# Fitting a minibinder to the kinetochore protein SPC25

An aspartate sits in a short loop between two helices of the target, kinetochore protein SPC25 from Cellia. The 69-residue starting binder meets it with both a salt bridge and hydrogen bonds. All structures and outcomes here are computed predictions, and no binding was measured.

Target sequence: MKMSADKPDFEDNVPTEQHLKELLTTAIELDANISEIEQERNKASEQLDAVWSRIHQAIVNEAELKRKRATIQQLNNDFSIQVHRQKKEESFMDQFKALQNAMGITIVCKPELKTTEITFDDALKTKVSFVYDIKGITLGEMYPAHPNVDAIRTQLSETGDLLGFLSTLRKKLTLQNV

Starting binder: SLLLDALRKAFDARADGFTSDEALDLVVEALENDPDVTPDEVESTEANVDVVLSSFGEDFDYRKIFLGN

A model of the two together, with the target as the first chain:
């Protein structure tokens, strides 16, 4: 290890034992620093993955809550429709009872015969039956028999004026009651 | 009840050959002339009678057919 005296001597150009030791020490420190930086990058990467996973789960949870809310809204709408239908049916039954009481009739449906029988509250318990199908309602039978039943049946089929027929019959029976 | 009496009057009118509109008018006139009936009761009863009278087909006078004419 001998340097020429006539030449500019740079310690940086020709390594000495002390210079080599300093380079080795610096390399060890740089390697340690690189290792620490790599560990910090790995930890940051893991934290980013965890944040991404939380964001993804939050998006999934929001979508699930949105679906559940839509389902609950549909169930509430269906329930409201059922309650409205029930209230409408109860109001109809009240009006139907008022009609039966006002006209003095009892109405009996016989679905197996596709007929509705109306019985008046007179001495003879006058009965009228109606046959119904997809095309409409027709007069079936009258008890006691009426001589003009065919004309009545024809006119009822043409006009559909069930109320006019029942009102006229009611008045006839009222005049005959004792 | 008020509704029951009004319906019977309407049915009597129909049986006498009045149309559903004419029967309703007769009911309303009778209700308006009754001092015991409030204007709110007239309106409510008229609406209920109108629903019943208008629930069926075309008005027809059955008197002649029913009595043999």
């Amino acid at each position: 290890m001998k340097m020429s005296a006539d030449k500019p001597d740079f310690e940086d150009n020709v390594p000495t034992e002390q210079h080599l030791k300093e380079l080795l020490t610096t390399a060890i420190e740089l390697d340690a620093n690189i290792s620490e930086i790599e560990q910090e990058r790995n930890k940051a990467s893991e934290q980013l993955d965890a944040v991404w996973s939380r964001i993804h789960q939050a998006i999934v949870n929001e979508a699930e809550l949105k679906r559940k809310r839509a389902t609950i809204q549909q169930l509430n709408n269906d329930f409201s429709i059922q309650v409205h239908r029930q209230k409408k049916e109860e109001s109809f039954m009240d009006q139907f009872k008022a009609l039966q009481n006002a006209m003095g009739i009892t109405i009996v449906c016989k679905p197996e015969l596709k007929t509705t029988e109306i019985t008046f509250d007179d001495a003879l318990k006058t009965k009228v039956s109606f046959v119904y199908d997809i095309k409409g309602i027709t007069l079936g039978e009258m008890y006691p028999a009426h001589p003009n039943v065919d004309a009545i049946r024809t006119q009822l089929s043409e006009t559909g004026d069930l109320l006019g027929f029942l009102s006229t019959l009611r008045k006839k029976l009222t005049l005959q009651n004792v | 009840s008020l509704l029951l009496d009004a319906l019977r009057k309407a049915f009597d009118a129909r049986a006498d050959g009045f149309t559903s509109d004419e029967a309703l008018d007769l009911v309303v006139e009778a209700l308006e002339n009754d001092p015991d009936v409030t204007p709110d009761e007239v309106e409510s009863t008229e609406a209920n009678v109108d629903v019943v009278l208008s629930s069926f087909g075309e008005d027809f006078d059955y008197r002649k057919i029913f009595l043999g004419n």

That aspartate is Asp161. Below, residues numbered above 69 belong to the target and the rest to the binder. Each design modifies the working design, the best so far.

## The charged end of helix 1

Ala15Asp puts an acid where a methyl group rests against the target's Ser167 and Lys171. Predicted affinity falls sharply, and the change is dropped. No reliable bound structure emerges, but the spot may be too tight for a carboxylate, even with a lysine nearby.

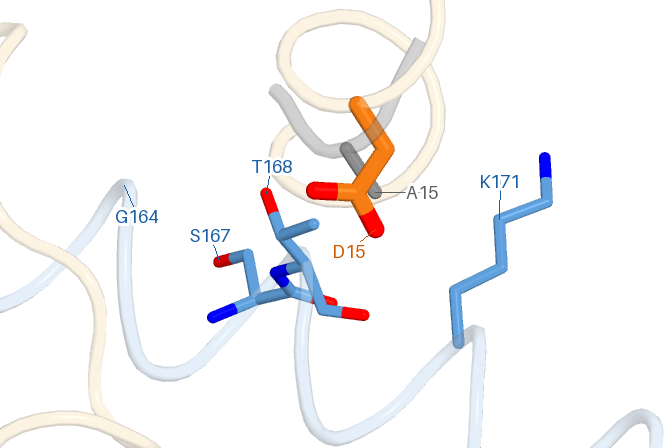
Ala15Asp is overlaid on the earlier pose, with the old side chain gray, the new one orange, and target residues Gly164, Ser167, Thr168 and Lys171 blue. Here and below, any dashes link polar atoms that lie close in one sampled model; the discussion ignores those that don't recur across predictions.

Asp12Trp replaces the binder's salt-bridge partner for Arg170. The predicted effect is strongly negative, so Asp12 stays. The binder's placement becomes uncertain, plausibly because a bulky neutral ring cannot replace the charge pair.

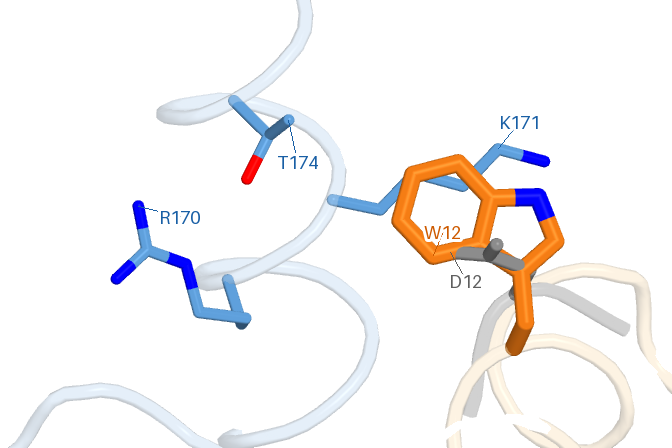
Asp12Trp is shown with the target's Arg170, Lys171 and Thr174.

## Around the target's aspartate loop

Phe60His alters a binder loop residue that lies against Gln155 and Thr159 while its backbone hydrogen-bonds to Asp161. This design underperforms in silico and is set aside. Its pose is unresolved, though the smaller, more polar ring may cover that surface less well.

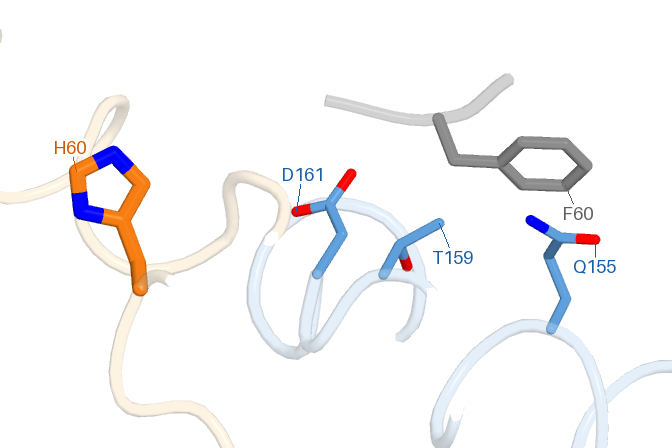
Phe60His is overlaid on the earlier pose beside the target's Gln155, Thr159 and Asp161.

Arg14His swaps out the helix 1 arginine that pairs with Asp161. It is expected to reduce affinity greatly, and arginine remains. No dependable complex is predicted; histidine is probably too short and too seldom charged to maintain the bridge.

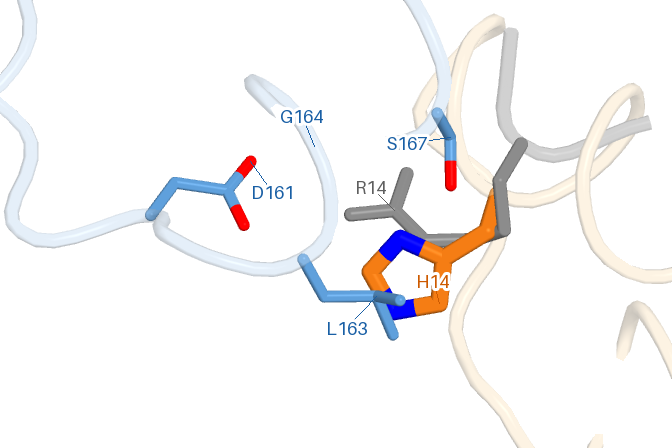
Arg14His is shown with the target's Asp161, Leu163, Gly164 and Ser167.

## Where helices 1 and 4 meet the target

Arg8Glu/Tyr62Trp changes both helices. Arg8 touches Ala102 and hydrogen-bonds to the backbone of Asn101 and Ala102, close to the similarly charged Arg170. Tyr62, in helix 4, contacts Gln155, Asp161, Gly164, Phe165 and Thr168 and bonds to Asp161's backbone. The pair is predicted to improve binding and enters the working design.

Trp62 adds contacts with Ile152 and Leu156 and hydrogen-bonds to Asp161, while Glu8 only grazes Ala102 and Arg170. Fuller packing or relief of charge repulsion could be responsible, and this design cannot separate them.

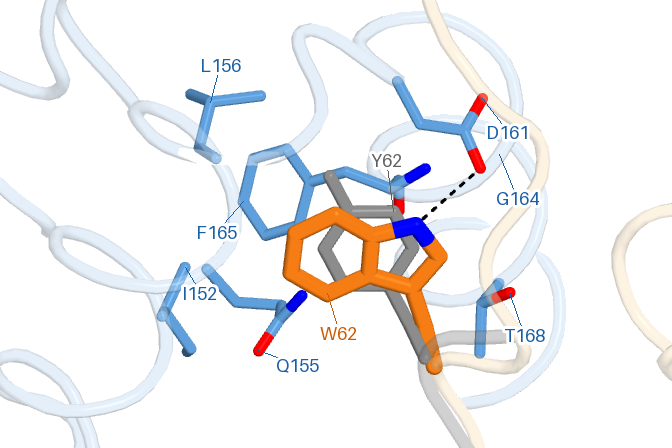
Tyr62Trp is shown with the target's Ile152, Gln155, Leu156, Asp161, Gly164, Phe165 and Thr168.

Phe66Val shrinks a helix 4 side chain that spans His146, Ile152, Phe165, Thr168, Leu169 and Lys172. Predicted affinity rises, and valine is carried forward. It keeps the middle four contacts, its backbone bonds to His146, and the binder's Leu67 now reaches Thr168. A compact hydrophobic group may let this stretch settle more comfortably.

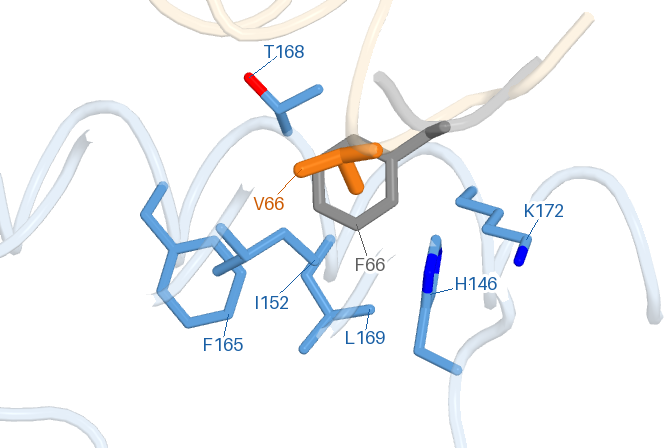
Phe66Val is shown with the target's His146, Ile152, Phe165, Thr168, Leu169 and Lys172.

Leu4Thr changes an early helix 1 residue lying against Asn101 and Ala102. The result outperforms the working design in silico and takes its place. Threonine touches the same residues, and elsewhere Val52 gains contact with Leu163. The local contacts do not explain the improvement.

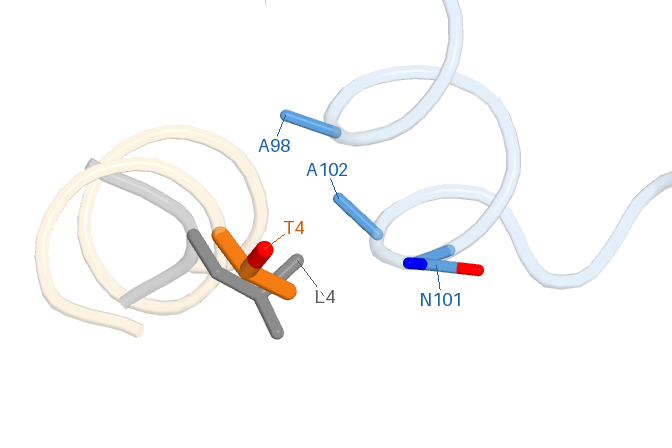
Leu4Thr is shown with the target's Ala98, Asn101 and Ala102.

Glu8Met/Trp62Asn replaces a glutamate now resting on Ala102 and the tryptophan nestled between the helices flanking Asp161. The predicted effect is strongly negative, and neither change is kept. Met8 still touches Ala102, but Asn62 finds no stable partner. The binder shifts, breaking its loop's backbone bonds to Thr159 and Gly160. Losing the ring is the likelier cause, although methionine may contribute.

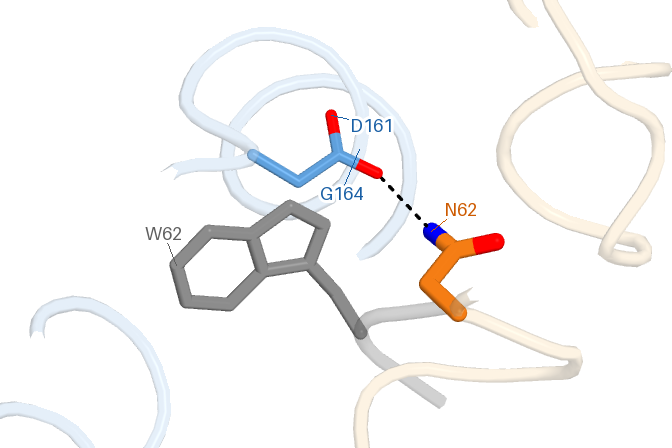
Trp62Asn is shown near the target's Asp161 and Gly164, with the old binder overlaid on the new pose.

## The aspartate loop and its neighbors

Arg14Gln/Glu58Asp alters the salt-bridge partner of Asp161 and a loop residue bonded backbone to backbone with Thr159. Predicted affinity falls, so both are discarded. Gln14 touches Leu163 and hydrogen-bonds to Ser167, while Asp58 preserves the backbone bond. The new contacts probably fail to repay the lost charge pair, though neither change is isolated.

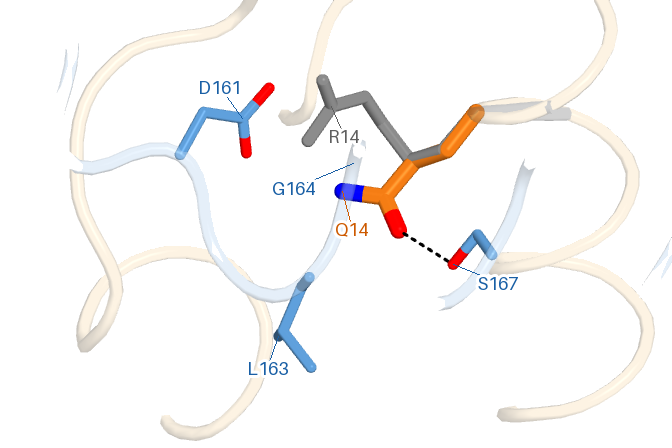
Arg14Gln is shown with the target's Asp161, Leu163, Gly164 and Ser167.

Arg63Leu replaces a helix 4 residue that only brushes Thr168. It is predicted to impair binding severely, and Arg63 stays. Leucine makes glancing contact with Thr168 and Lys171, and Leu67 loses its contact with Thr168. These small differences leave so large an effect unexplained.

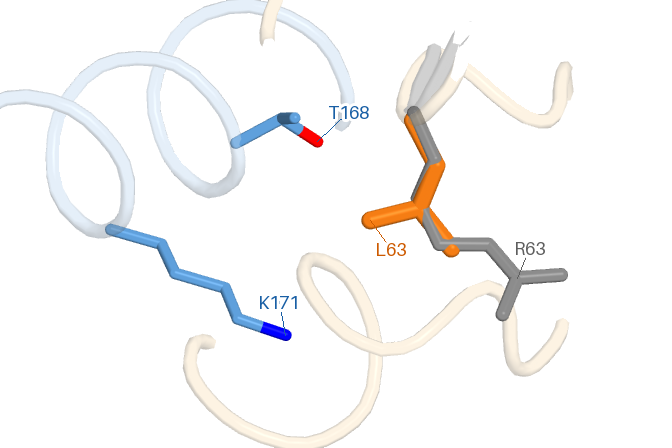
Arg63Leu is shown with the target's Thr168 and Lys171.

Glu58Asn removes a charge from the loop position whose backbone pairs with Thr159. Predicted affinity holds about level, and the working design keeps glutamate. The bond survives, as suits an interaction that does not use the side chain.

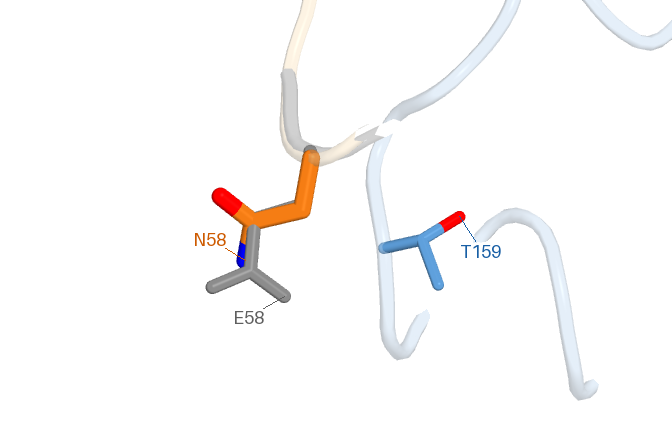
Glu58Asn is shown with the target's Thr159.

## The hydrophobic patch under helix 4

Trp62Phe trims the ring that reaches from Ile152 to Thr168 and hydrogen-bonds to Asp161. The predicted effect is roughly neutral, leaving tryptophan in place. Phenylalanine gives up the hydrogen bonds and Ile152 but retains the other packing, including Leu156. Aromatic coverage therefore seems more important here than hydrogen bonding.

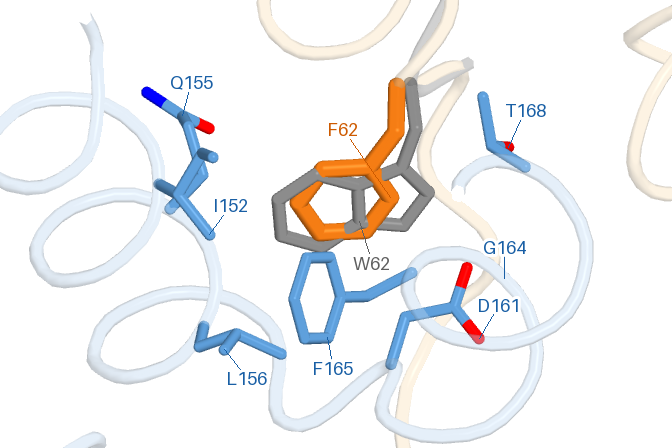
Trp62Phe is shown with the target's Ile152, Gln155, Leu156, Asp161, Gly164, Phe165 and Thr168.

Phe60Asn/Val66Ser makes two positions polar: the ring against Gln155 and Thr159, and the valine against Ile152, Phe165, Thr168 and Leu169. The design underperforms badly in silico and is dropped. Asn60 touches Thr159 and Asp161, but the loop loses its backbone bonds to Thr159 and Gly160. Ser66 makes only a backbone bond to Asn148, while Leu67 moves onto Ile152 and Phe165. Either disturbance could account for the decline.

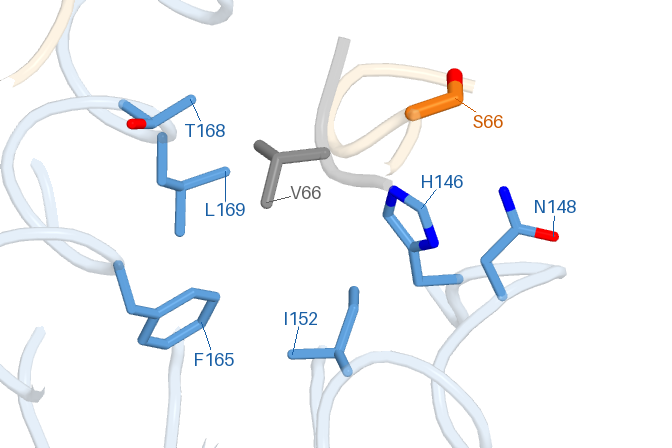
Val66Ser is shown with the target's His146, Asn148, Ile152, Phe165, Thr168 and Leu169.

Ile65Ser replaces a side chain lying across Ala151, Ile152 and Gln155. Expected affinity hardly moves, and isoleucine is retained. Serine preserves the backbone bond to Asn148 and adds a hydrogen bond to Gln155, which may offset the lost packing.

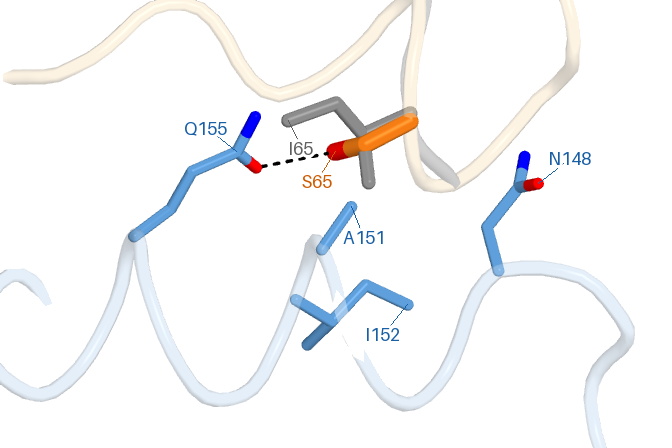
Ile65Ser is shown with the target's Asn148, Ala151, Ile152 and Gln155.

Glu8Thr/Val66Glu changes the glutamate on Ala102 and the valine on the patch around Phe165. Predicted affinity falls steeply, so neither goes forward. Thr8 skims Ala102 and Arg170. Glu66 leaves the patch, bonding to Asn148 through its backbone, and Leu67 moves in. Ile65 also loses its hold on Asn148, Ala151 and Ile152. The cost of burying a charge is a plausible cause, though Thr8 may share the blame.

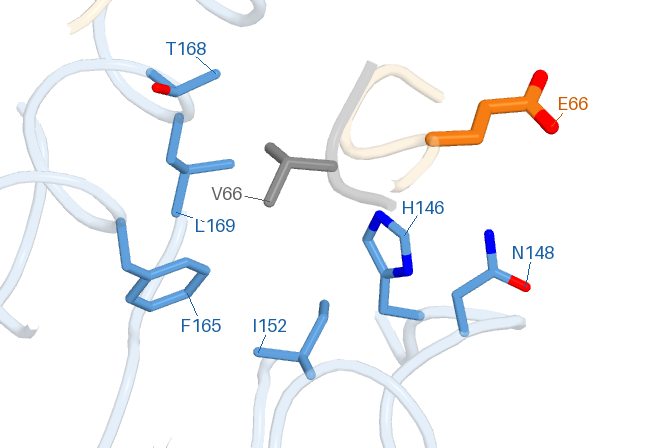
Val66Glu is shown with the target's His146, Asn148, Ile152, Phe165, Thr168 and Leu169.

Val66Tyr puts a ring where valine meets Ile152, Phe165, Thr168 and Leu169. This is expected to reduce affinity, and valine stays. Tyrosine keeps those contacts and adds packing against His146 and Lys172, much like the original phenylalanine. Both rings trail valine, suggesting that fit matters more than reach.

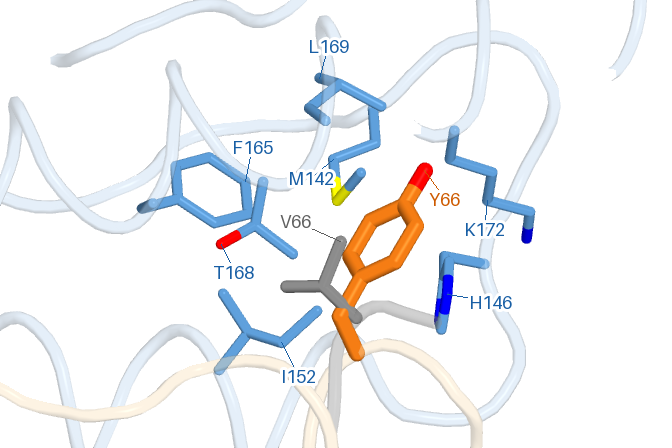
Val66Tyr is shown with the target's Met142, His146, Ile152, Phe165, Thr168, Leu169 and Lys172.

Ile65Val removes one carbon from the side chain touching Ala151, Ile152 and Gln155. The two designs perform about equally in silico, so the working design stands. Valine loses only Gln155, a contact that appears dispensable.

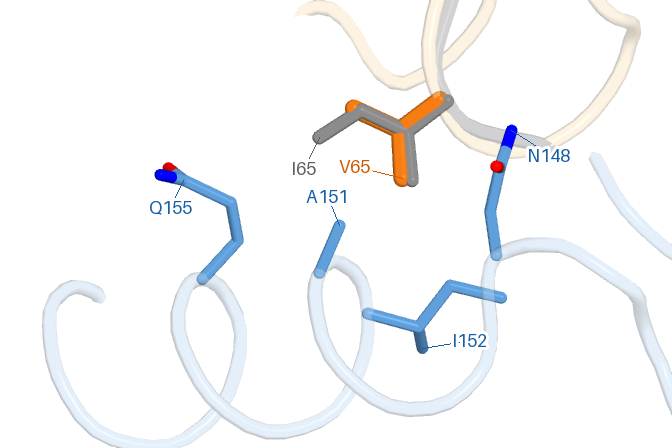
Ile65Val is shown with the target's Asn148, Ala151, Ile152 and Gln155.

## Helix 1 opposite Asp161

Arg14Glu reverses the charge of the residue bridging to Asp161. It is predicted to impair binding greatly and is rejected. The binder cannot be placed with confidence, and repulsion between the two acids is a likely reason. Together with histidine and glutamine, this points to a need for positive charge here.

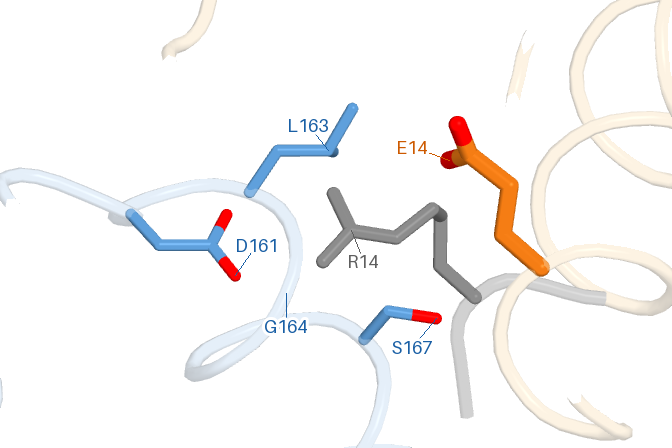
Arg14Glu is shown with the target's Asp161, Leu163, Gly164 and Ser167.

## The whole interface

The best design carries Leu4Thr/Arg8Glu/Tyr62Trp/Phe66Val. It far outperforms the starting binder in silico, and its interface is predicted with confidence.

Final binder: SLLTDALEKAFDARADGFTSDEALDLVVEALENDPDVTPDEVESTEANVDVVLSSFGEDFDWRKIVLGN

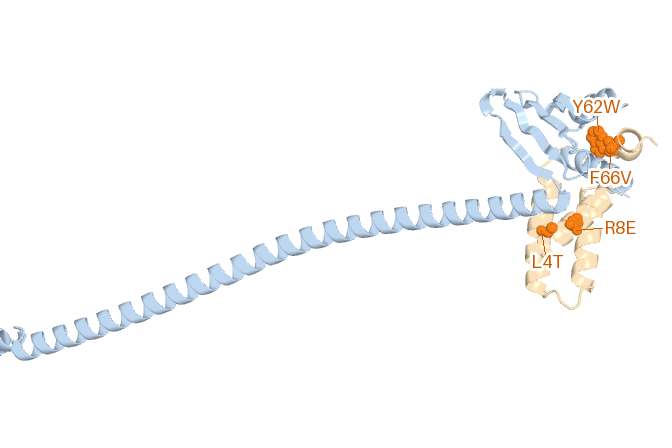
The final complex shows the target in pale blue and the binder in pale orange, with side chains that differ from the start as orange spheres.

On helix 1, the predictions favor complementary charges, with Arg14 facing the target's Asp161 and Asp12 facing Arg170, along with a small alanine at 15 and threonine over leucine at 4. On helix 4, they favor tryptophan or phenylalanine at 62, a compact hydrophobic valine at 66 and, for unclear reasons, arginine over leucine at 63. The binder's loop does best with Phe60 and intact backbone bonds to Thr159 and Gly160.

Positions 58 and 65 allow some variation, while the separate contribution of Glu8 is unknown. The predictions argue against breaking either tested salt bridge, placing an acid at 15, removing the ring at 60 or 62, or making position 66 bulky, polar or charged.